# Designing an antibody Fv against a DUF2513 protein

A tryptophan on a β-strand was the most distinctive residue of this site on the DUF2513 domain-containing protein from Dialister invisus. The binder was an antibody Fv, made of heavy-chain (HC) and light-chain (LC) variable domains.

Target sequence: MKRDLDLLRNMLLKIEKLNSANTQITKESFSDLNSDIDLIYYHLQLLNDAGFIESSDISWKLSSNMLVKRLTFSGCEYLDLVRNQGIWENTKSKLIKIGGSASISIIKEVAESVVREGLKTFT

Starting design: VH: EVQLVESGGGVVQPGGSLRLSCAVSGFTVSSDDMHWVRQAPGKGLDWVSLIDDDRGDKYYADSVKGRFTISRDSSKNSLYLQMNSLRTEDTALYYCAKNKMTTGDGQLQLDNIWGQGTMVTVSS VL: DIQMTQSPSSLSASVGDRVTITCRASQSIRTKLNWYQQKPGKAPKLLIYVALLRPSGVPSRFSGSGSGTDFTLTISSLQPEDFATYYCQQLYSYPYTFGPGTKVDIK

Computed backbone of the complex, before any changes:
């Protein structure tokens, strides 16, 4: 399965929203973002591996699943960089110029650069 | 509405046999994990047997293995426990129970439903 | 077989108290543990599944925590209707053994 940066961002946004509603967040909580439940679980694993969420295993029989407990500090910091749609679109546009695929650290650098350029416009 | 109704309990002598039935409604007996759990008077819960939801693989507690046989009949929508070579320690209230992990409206749920039990008394 | 223990075996508490019941497995069961409530003369009722999740219809004062070998059921504010015996059950490997139960009496 290929990593989908839009899906990762949209899942982080949804986790933030659902966490304020005191909801038990599982892979089923993201069906509106993508109908492929295995892809959703894979992206939950990616968010966990990146240190962006704290989670617990709740797998049942042959069905893998996790309970998302909260966003981590790193998850919040990443989300703050990429939450604004304009910044995210500009970040993706710049990433396309370098091949469309990049490490999280490169994505963060590009997003920070987009934010910094936006701040100059207002100052 | 999901219902499980046990029957076939009674009083038997040691070495005797009984067949317990669990009539299910509101779901298909083969679609869920089906369990037998027993409780001796004044005692805790004791897991007896399972037939799983897919291939119908059967599992037993060591204390009943070789003497009890779990089965299901989809045409009658029923679960069964054939109990042979009964012993006084098999005296208990016998429950059938179902487990099914389900989803709806983006919410995971374990549907766990029990019957009310049927009493088996093994005494000389 | 995986042996399950519970502590305490019984307790008495007042309405409004926070009650904690523990369950221990003889080997890791990850989070494959259910909690049940049983009132006298009634069938057990599921309170918590996969150690952590509450099914719909179960009051929010019930919560579960733990993984591996040590698990906790917490009742945040004990109510008169919570008089019951509480059982844990591991669903990691056959046989799916129950704990011996914890009896909760309301003073």
């Amino acid at each position: 399965m290929k990593r989908d940066l839009d899906l990762l961002r949209n899942m982080l946004l949804k986790i933030e929203k659902l966490n304020s509603a005191n909801t038990q967040i599982t892979k089923e909580s993201f069906s509106d973002l993508n109908s492929d439940i295995d892809l959703i679980y894979y992206h939950l694993q990616l968010l966990n591996d990146a240190g962006f969420i704290e989670s617990s295993d709740i797998s049942w029989k042959l069905s893998s699943n996790m309970l998302v407990k909260r966003l981590t500090f790193s998850g919040c910091e990443y989300l703050d960089l990429v939450r604004n749609q304009g910044i995210w679109e500009n970040t993706k546009s710049k990433l396309i110029k370098i091949g469309g695929s990049a490490s999280i650290s490169i994505i963060k650098e590009v997003a920070e650069s987009v934010v910094r350029e936006g701040l100059k416009t207002f100052t | 509405e999901v219902q499980l109704v046990e029957s076939g309990g009674g009083v038997v002598q040691p070495g005797g046999s009984l067949r317990l039935s669990c009539a299910v409604s509101g779901f298909t007996v083969s679609s869920d994990d089906m369990h037998w759990v027993r409780q001796a008077p004044g005692k805790g819960l004791d897991w007896v047997s399972l037939i799983d939801d897919d291939r119908g693989d059967k599992y037993y507690a060591d204390s009943v293995k070789g003497r009890f046989t779990i089965s299901r009949d989809s045409s009658k929508n029923s679960l069964y426990l054939q109990m042979n070579s009964l012993r006084t320690e098999d005296t208990a209230l016998y429950y059938c129970a179902k487990n099914k992990m389900t989803t709806g409206d983006g919410q995971l749920q374990l549907d766990n439903i029990w019957g009310q039990g049927t009493m088996v008394t093994v005494s000389s | 077989d995986i042996q399950m223990t519970q502590s305490p075996s019984s307790l008495s508490a007042s309405v409004g108290d926070r009650v904690t019941i523990t369950c221990r497995a003889s080997q890791s069961i990850r989070t494959k543990l259910n909690w049940y409530q049983q009132k006298p003369g009634k069938a057990p009722k599921l309170l918590i599944y996969v150690a952590l999740l509450r099914p719909s219809g179960v009051p929010s004062r019930f919560s579960g925590s733990g993984s591996g070998t040590d698990f906790t059921l917490t009742i945040s504010s004990l109510q008169p209707e919570d008089f019951a015996t509480y059982y844990c059950q591991q669903l990691y490997s056959y046989p799916y053994t129950f704990g011996p139960g914890t009896k909760v009496d309301i003073k």

Numbering runs sequentially along each chain, and residues without an HC or LC label belong to the target. At the start, the tryptophan, Trp60, lay against HC Met101, HC Leu110 and LC Val50. Its neighbor Lys61 paired with two HC aspartates, while CDR-L2 covered Ile58 and Leu67.

All structures and effects on binding came from computational prediction, and none was measured. Each trial began from the best design so far, called the template.

## The strand around Trp60

Trial 1 made the replacement LC V50R in CDR-L2, where valine had rested against Ile58 and Trp60. Compared with the template, it was predicted to reduce affinity greatly. The complex could not be modelled with confidence, but a long, charged side chain probably suited these hydrophobic neighbors poorly.

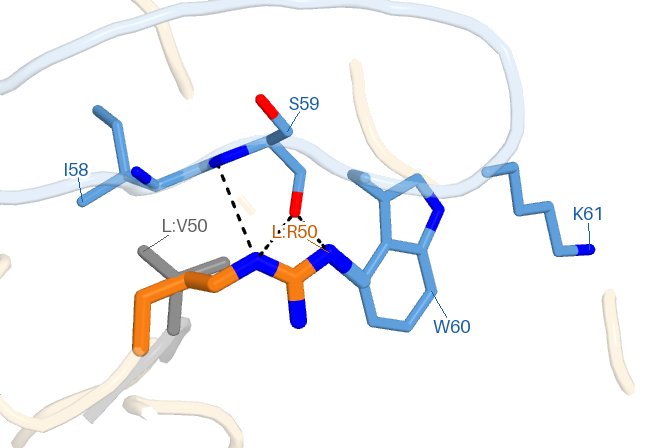
LC V50R is shown with the old side chain in gray, the new one in orange, and target Ile58, Ser59, Trp60 and Lys61 in blue. Each close-up shows one of several predicted models, with close polar atoms joined by dashes; only those that persist from model to model count as bonds in the text.

Trial 2 combined HC T103Y in CDR-H3 with LC V50N and LC L52S. The threonine had touched Glu28, the valine Ile58 and Trp60, and the leucine Leu67. This variant was a far weaker predicted binder than the template. No reliable placement emerged. Making two hydrophobic contacts polar was a plausible cause, although the bulky tyrosine could also have contributed.

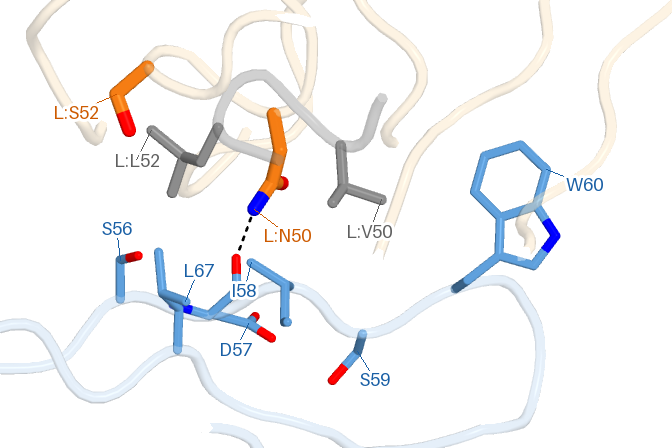
LC V50N and LC L52S are shown near target Ile58, Trp60 and Leu67.

Trial 3 brought together HC D33N, HC T103I and LC R30S. The CDR-H1 aspartate had formed a salt bridge with Lys61, the CDR-L1 arginine had formed another with Asp57, and the threonine had touched Glu28. The set badly hurt computed binding. The geometry was again uncertain, so the removal of two charge pairs remained only a possible explanation.

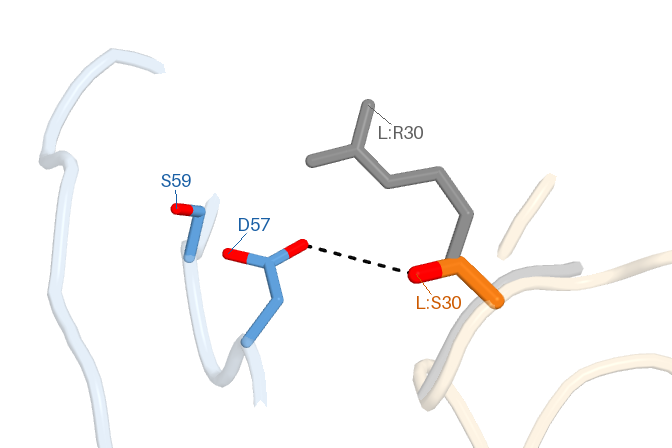
LC R30S is shown beside target Asp57 and Ser59.

Trial 4 tested LC L91Y in CDR-L3, where leucine had only grazed Trp60. In the model, this appeared to leave the Fv worse at binding. Tyrosine settled against Trp60, but LC Val50 lost that ring and LC Arg54 lost its backbone hydrogen bond to Gln24. The larger side chain may have gained its contact by displacing CDR-L2.

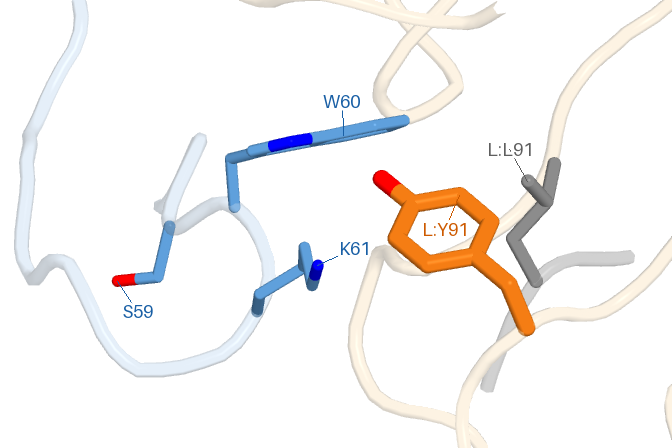
LC L91Y is shown with target Ser59, Trp60 and Lys61.

## CDR-H3 and the helical surface

Trial 5 introduced HC G106Q, at a glycine that had made only faint contact with Glu28 and Ser29. It was predicted to enhance affinity and entered the template. Glutamine hydrogen-bonded to Lys14, Ser31 and Asp32 and lay against Ser29, while LC Thr31 stopped packing against Asp57. An amide both donates and accepts hydrogen bonds, which probably suited a polar surface beyond glycine's reach.

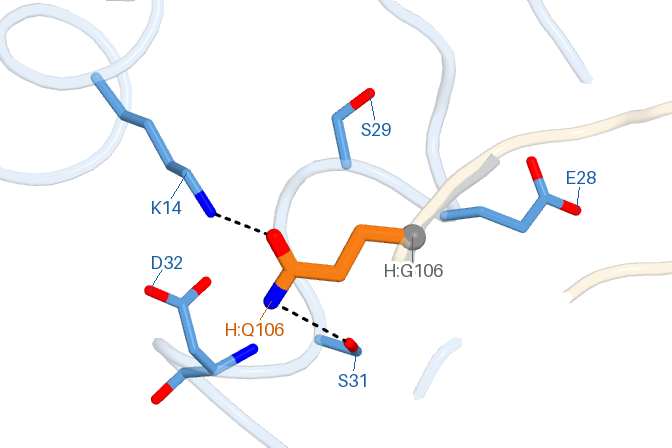
HC G106Q is shown among target Lys14, Ser29, Ser31 and Asp32.

## The loops facing Ser59, Trp60 and Lys61

Trial 6 reversed a charge in CDR-L1 with LC K32D. The lysine had hydrogen-bonded to the Ser59 backbone. The variant was a stronger predicted binder and became the template. Aspartate itself only brushed Ser59, Trp60 and Lys61, but its neighbors rearranged. LC Arg30 bonded to the Lys61 backbone, and LC Thr31 met Ile58 and moved its hydrogen bond from the backbone of Asp57 to that of Ser59. HC Asp53 lost its salt bridge to Lys61. Removing a positive charge near Lys61 may have let the loop sit more favorably along the strand.

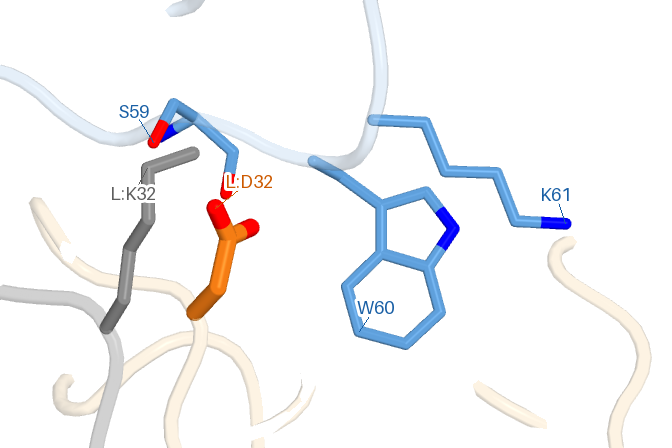
LC K32D is shown beside target Ser59, Trp60 and Lys61.

Trial 7 combined HC T103S and HC L108F, both at residues touching Glu28, with LC D32Y at the lightly engaged aspartate. Together they hurt computed binding. Serine hydrogen-bonded to Glu28, phenylalanine reached Thr26, Glu28, Ile58 and Trp60, and tyrosine contacted Ser59, Trp60 and the Lys61 backbone. However, HC Gln106 lost its bonds to Ser31 and Asp32, and LC Arg30 its bond to Lys61. The added bulk may have disturbed polar contacts worth more than the new packing.

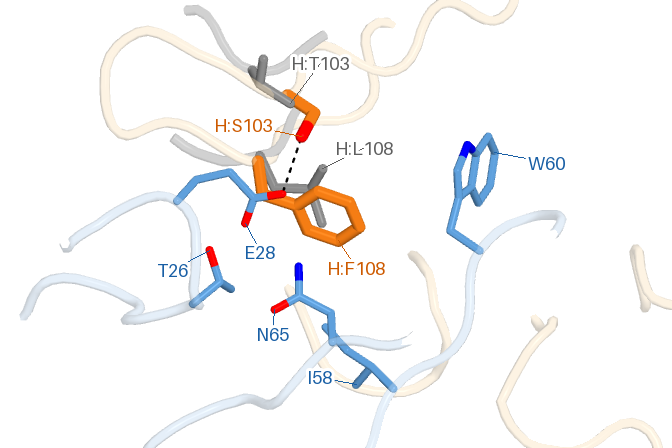
HC L108F and HC T103S are shown with target Thr26, Glu28, Ile58 and Trp60.

Trial 8 made HC D33T alone, at the aspartate still paired with Lys61. In the model, the Fv appeared worse at binding. Threonine found no lasting partner, suggesting that the salt bridge had been useful in this template.

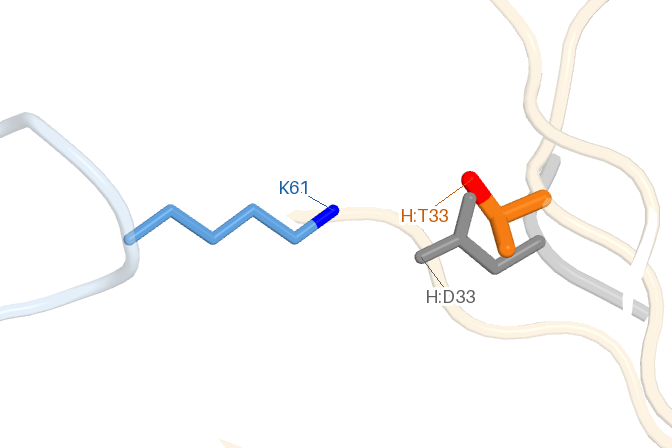
HC D33T is shown near target Lys61.

Trial 9 joined LC R30N, LC D32L and LC R54T. LC Arg30 had touched Ser59 and the Lys61 backbone, LC Asp32 had skimmed the same stretch, and LC Arg54 had bonded to Gln24. The combination was predicted to reduce affinity. Asparagine made no stable contact and leucine very little, while threonine kept the Gln24 bond, which used the binder's backbone. LC Thr31 returned to Asp57, HC Asp53 regained Lys61, and HC Gln106 lost Ser31. Undoing much of the trial 6 arrangement was a likely cost.

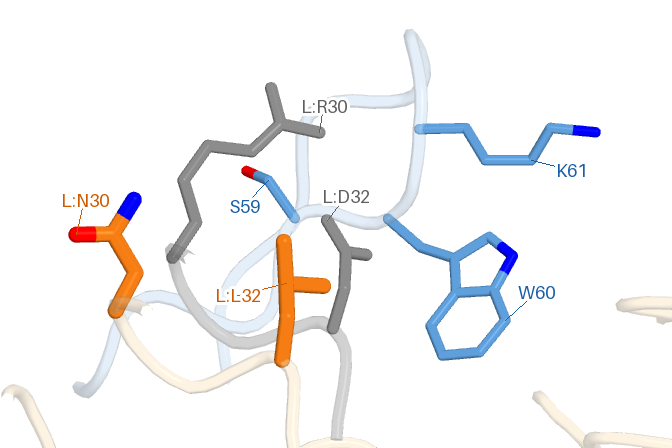
LC D32L and LC R30N are shown with target Ser59, Trp60 and Lys61.

Trial 10 exchanged hydrophobic side chains through HC L110I, LC V50F and LC L91I. All three old residues had bordered Trp60, LC Leu91 only loosely, and the valine had also touched Ile58. The variant was a far weaker predicted binder. Phenylalanine kept both of valine's partners, but neither isoleucine held a contact. CDR-L1 shifted its bonds back to Asp57, HC Asp53 regained Lys61, and HC Gln106 lost its bond to Asp32. Shape seemed to matter as well as hydrophobicity, though no single replacement could be blamed.

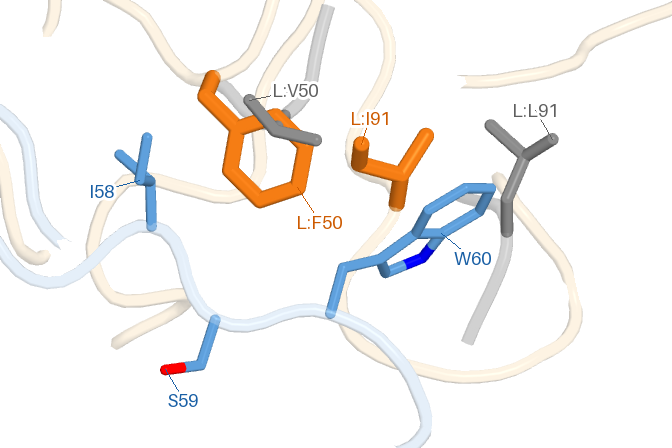
LC V50F and LC L91I are shown near target Ile58, Ser59 and Trp60.

Trial 11 combined HC Q107S, LC R30T and LC L91Q. The old glutamine had scarcely reached Glu28, the arginine had contacted Ser59 and the Lys61 backbone, and the leucine had grazed Trp60. The set helped computed binding, and all three were carried forward. HC Ser107 stayed peripheral, LC Thr30 hydrogen-bonded to Ser59, and LC Gln91 lay against Trp60 while its backbone bonded to Lys61. LC Asp32 also closed on Trp60, and LC Tyr96 bonded to Lys61. This LC network apparently outweighed the loss of the HC Asp33 salt bridge and of the HC Gln106 bonds to Ser31 and Asp32, although the share of each replacement was unknown.

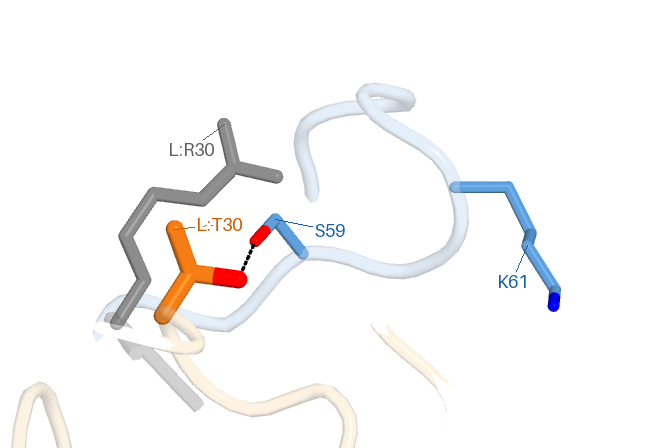
LC R30T is shown beside target Ser59 and Lys61.

## The strand backbone and the helical rim

Trial 12 made LC T31R, where threonine had rested on Ile58 and hydrogen-bonded to the Ser59 backbone. In the model, this appeared to leave the Fv much worse at binding. Arginine bonded to the Asp57 backbone instead. The bonds from LC Thr30 to Ser59 and from LC Asp32 to the Lys61 backbone disappeared, as did the packing of LC Gln91 against Trp60. The long side chain probably pushed the loop out of alignment.

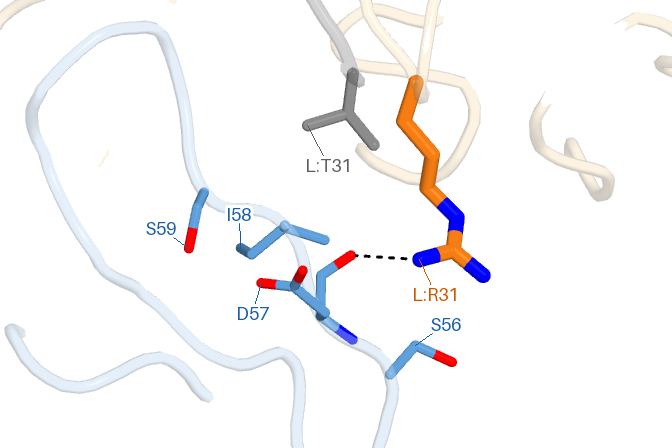
LC T31R is shown with target Ser56, Asp57, Ile58 and Ser59.

Trial 13 tried the uncharged LC T31Q at the same threonine beside Ile58 and Ser59. It was predicted to reduce affinity sharply. Glutamine lay against Asp57, the same two neighboring hydrogen bonds broke, and LC Asp32 left Trp60. Charge alone was therefore unlikely to explain the arginine result.

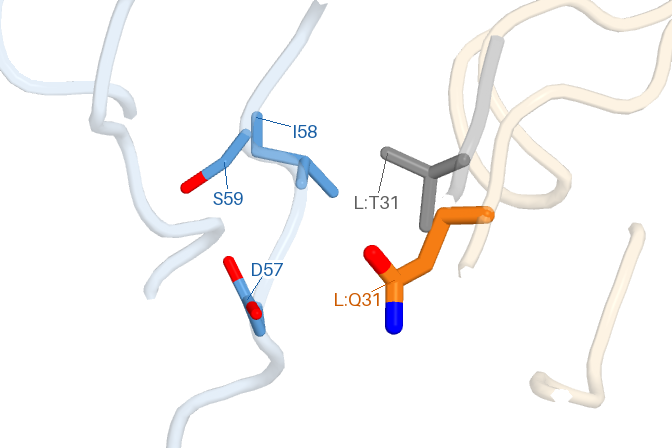
LC T31Q is shown near target Asp57, Ile58 and Ser59.

Trial 14 introduced HC Q106H, where glutamine had bonded to Lys14 and touched Ser29 and Asp32. The variant was a roughly equivalent predicted binder, and the template kept glutamine. Histidine bonded to Ser31 and stayed against Asp32, apparently trading one polar contact for a comparable one.

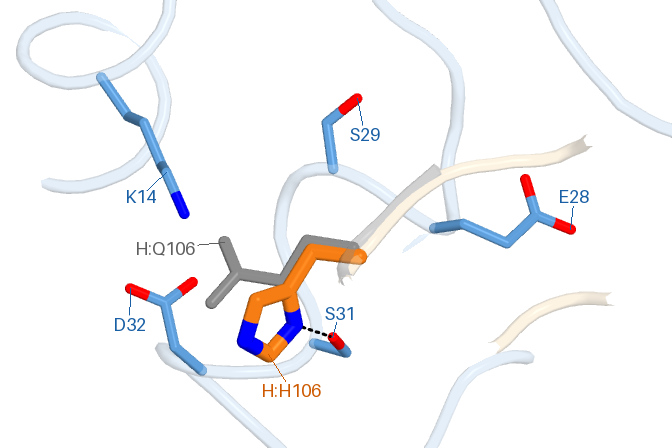
HC Q106H is shown among target Lys14, Ser29, Ser31 and Asp32.

Trial 15 made LC T31V, swapping a hydroxyl for a methyl on the threonine that contacted Ile58 and the Ser59 backbone. This severely hurt computed binding. Valine kept Ile58 but lacked the bond to Ser59, and LC Thr30 and LC Asp32 again lost their hydrogen bonds. Since valine has nearly the shape of threonine, the hydroxyl was probably what held this loop in position.

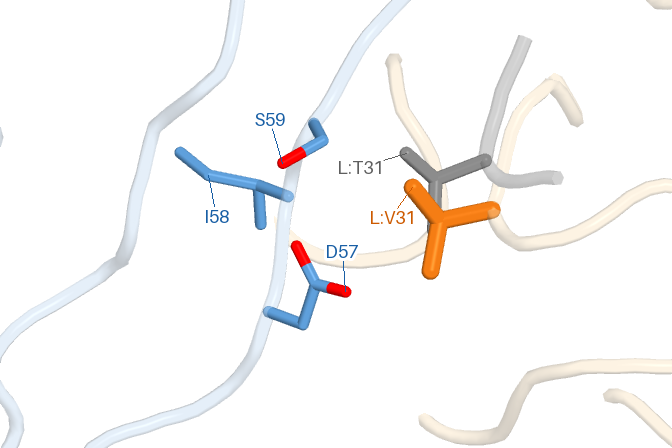
LC T31V is shown beside target Asp57, Ile58 and Ser59.

## The whole interface

The best design came from trial 11 and carried HC G106Q, HC Q107S, LC R30T, LC K32D and LC L91Q. It was predicted to bind far better than the starting Fv, with a confidently modelled interface.

Final design: VH: EVQLVESGGGVVQPGGSLRLSCAVSGFTVSSDDMHWVRQAPGKGLDWVSLIDDDRGDKYYADSVKGRFTISRDSSKNSLYLQMNSLRTEDTALYYCAKNKMTTGDQSLQLDNIWGQGTMVTVSS VL: DIQMTQSPSSLSASVGDRVTITCRASQSITTDLNWYQQKPGKAPKLLIYVALLRPSGVPSRFSGSGSGTDFTLTISSLQPEDFATYYCQQQYSYPYTFGPGTKVDIK

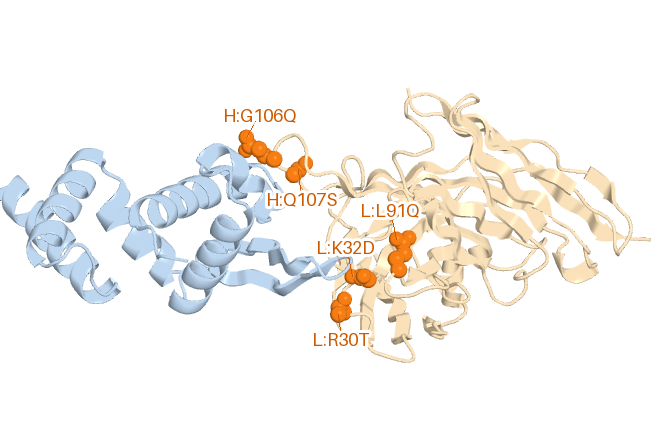
The final complex is shown with the target in pale blue, the binder in pale orange, and side chains that differ from the start as orange spheres.

The predictions favored short, polar side chains in CDR-L1 along the stretch from Ile58 to Lys61. The clearest preference was for LC Thr31, supported by LC Asp32 and, on less direct evidence, LC Thr30. Hydrophobic cover for Ile58, Trp60 and Leu67 came from LC Val50, LC Leu52, LC Leu53 and HC Met101. Lys61 was best served by an acidic or hydrogen-bonding partner, supplied earlier by HC Asp33 and finally by LC Tyr96 and the LC Gln91 backbone. On the helical surface, HC position 106 called for a polar side chain with some reach, either glutamine or histidine.

The predictions disfavored lengthening LC Thr31 or removing its hydroxyl, placing arginine at LC 50 or lysine at LC 32, and adding aromatic bulk around Trp60. That last effect was isolated only at LC 91, but it suggested a general rule: a new contact had to be weighed against the contacts it displaced.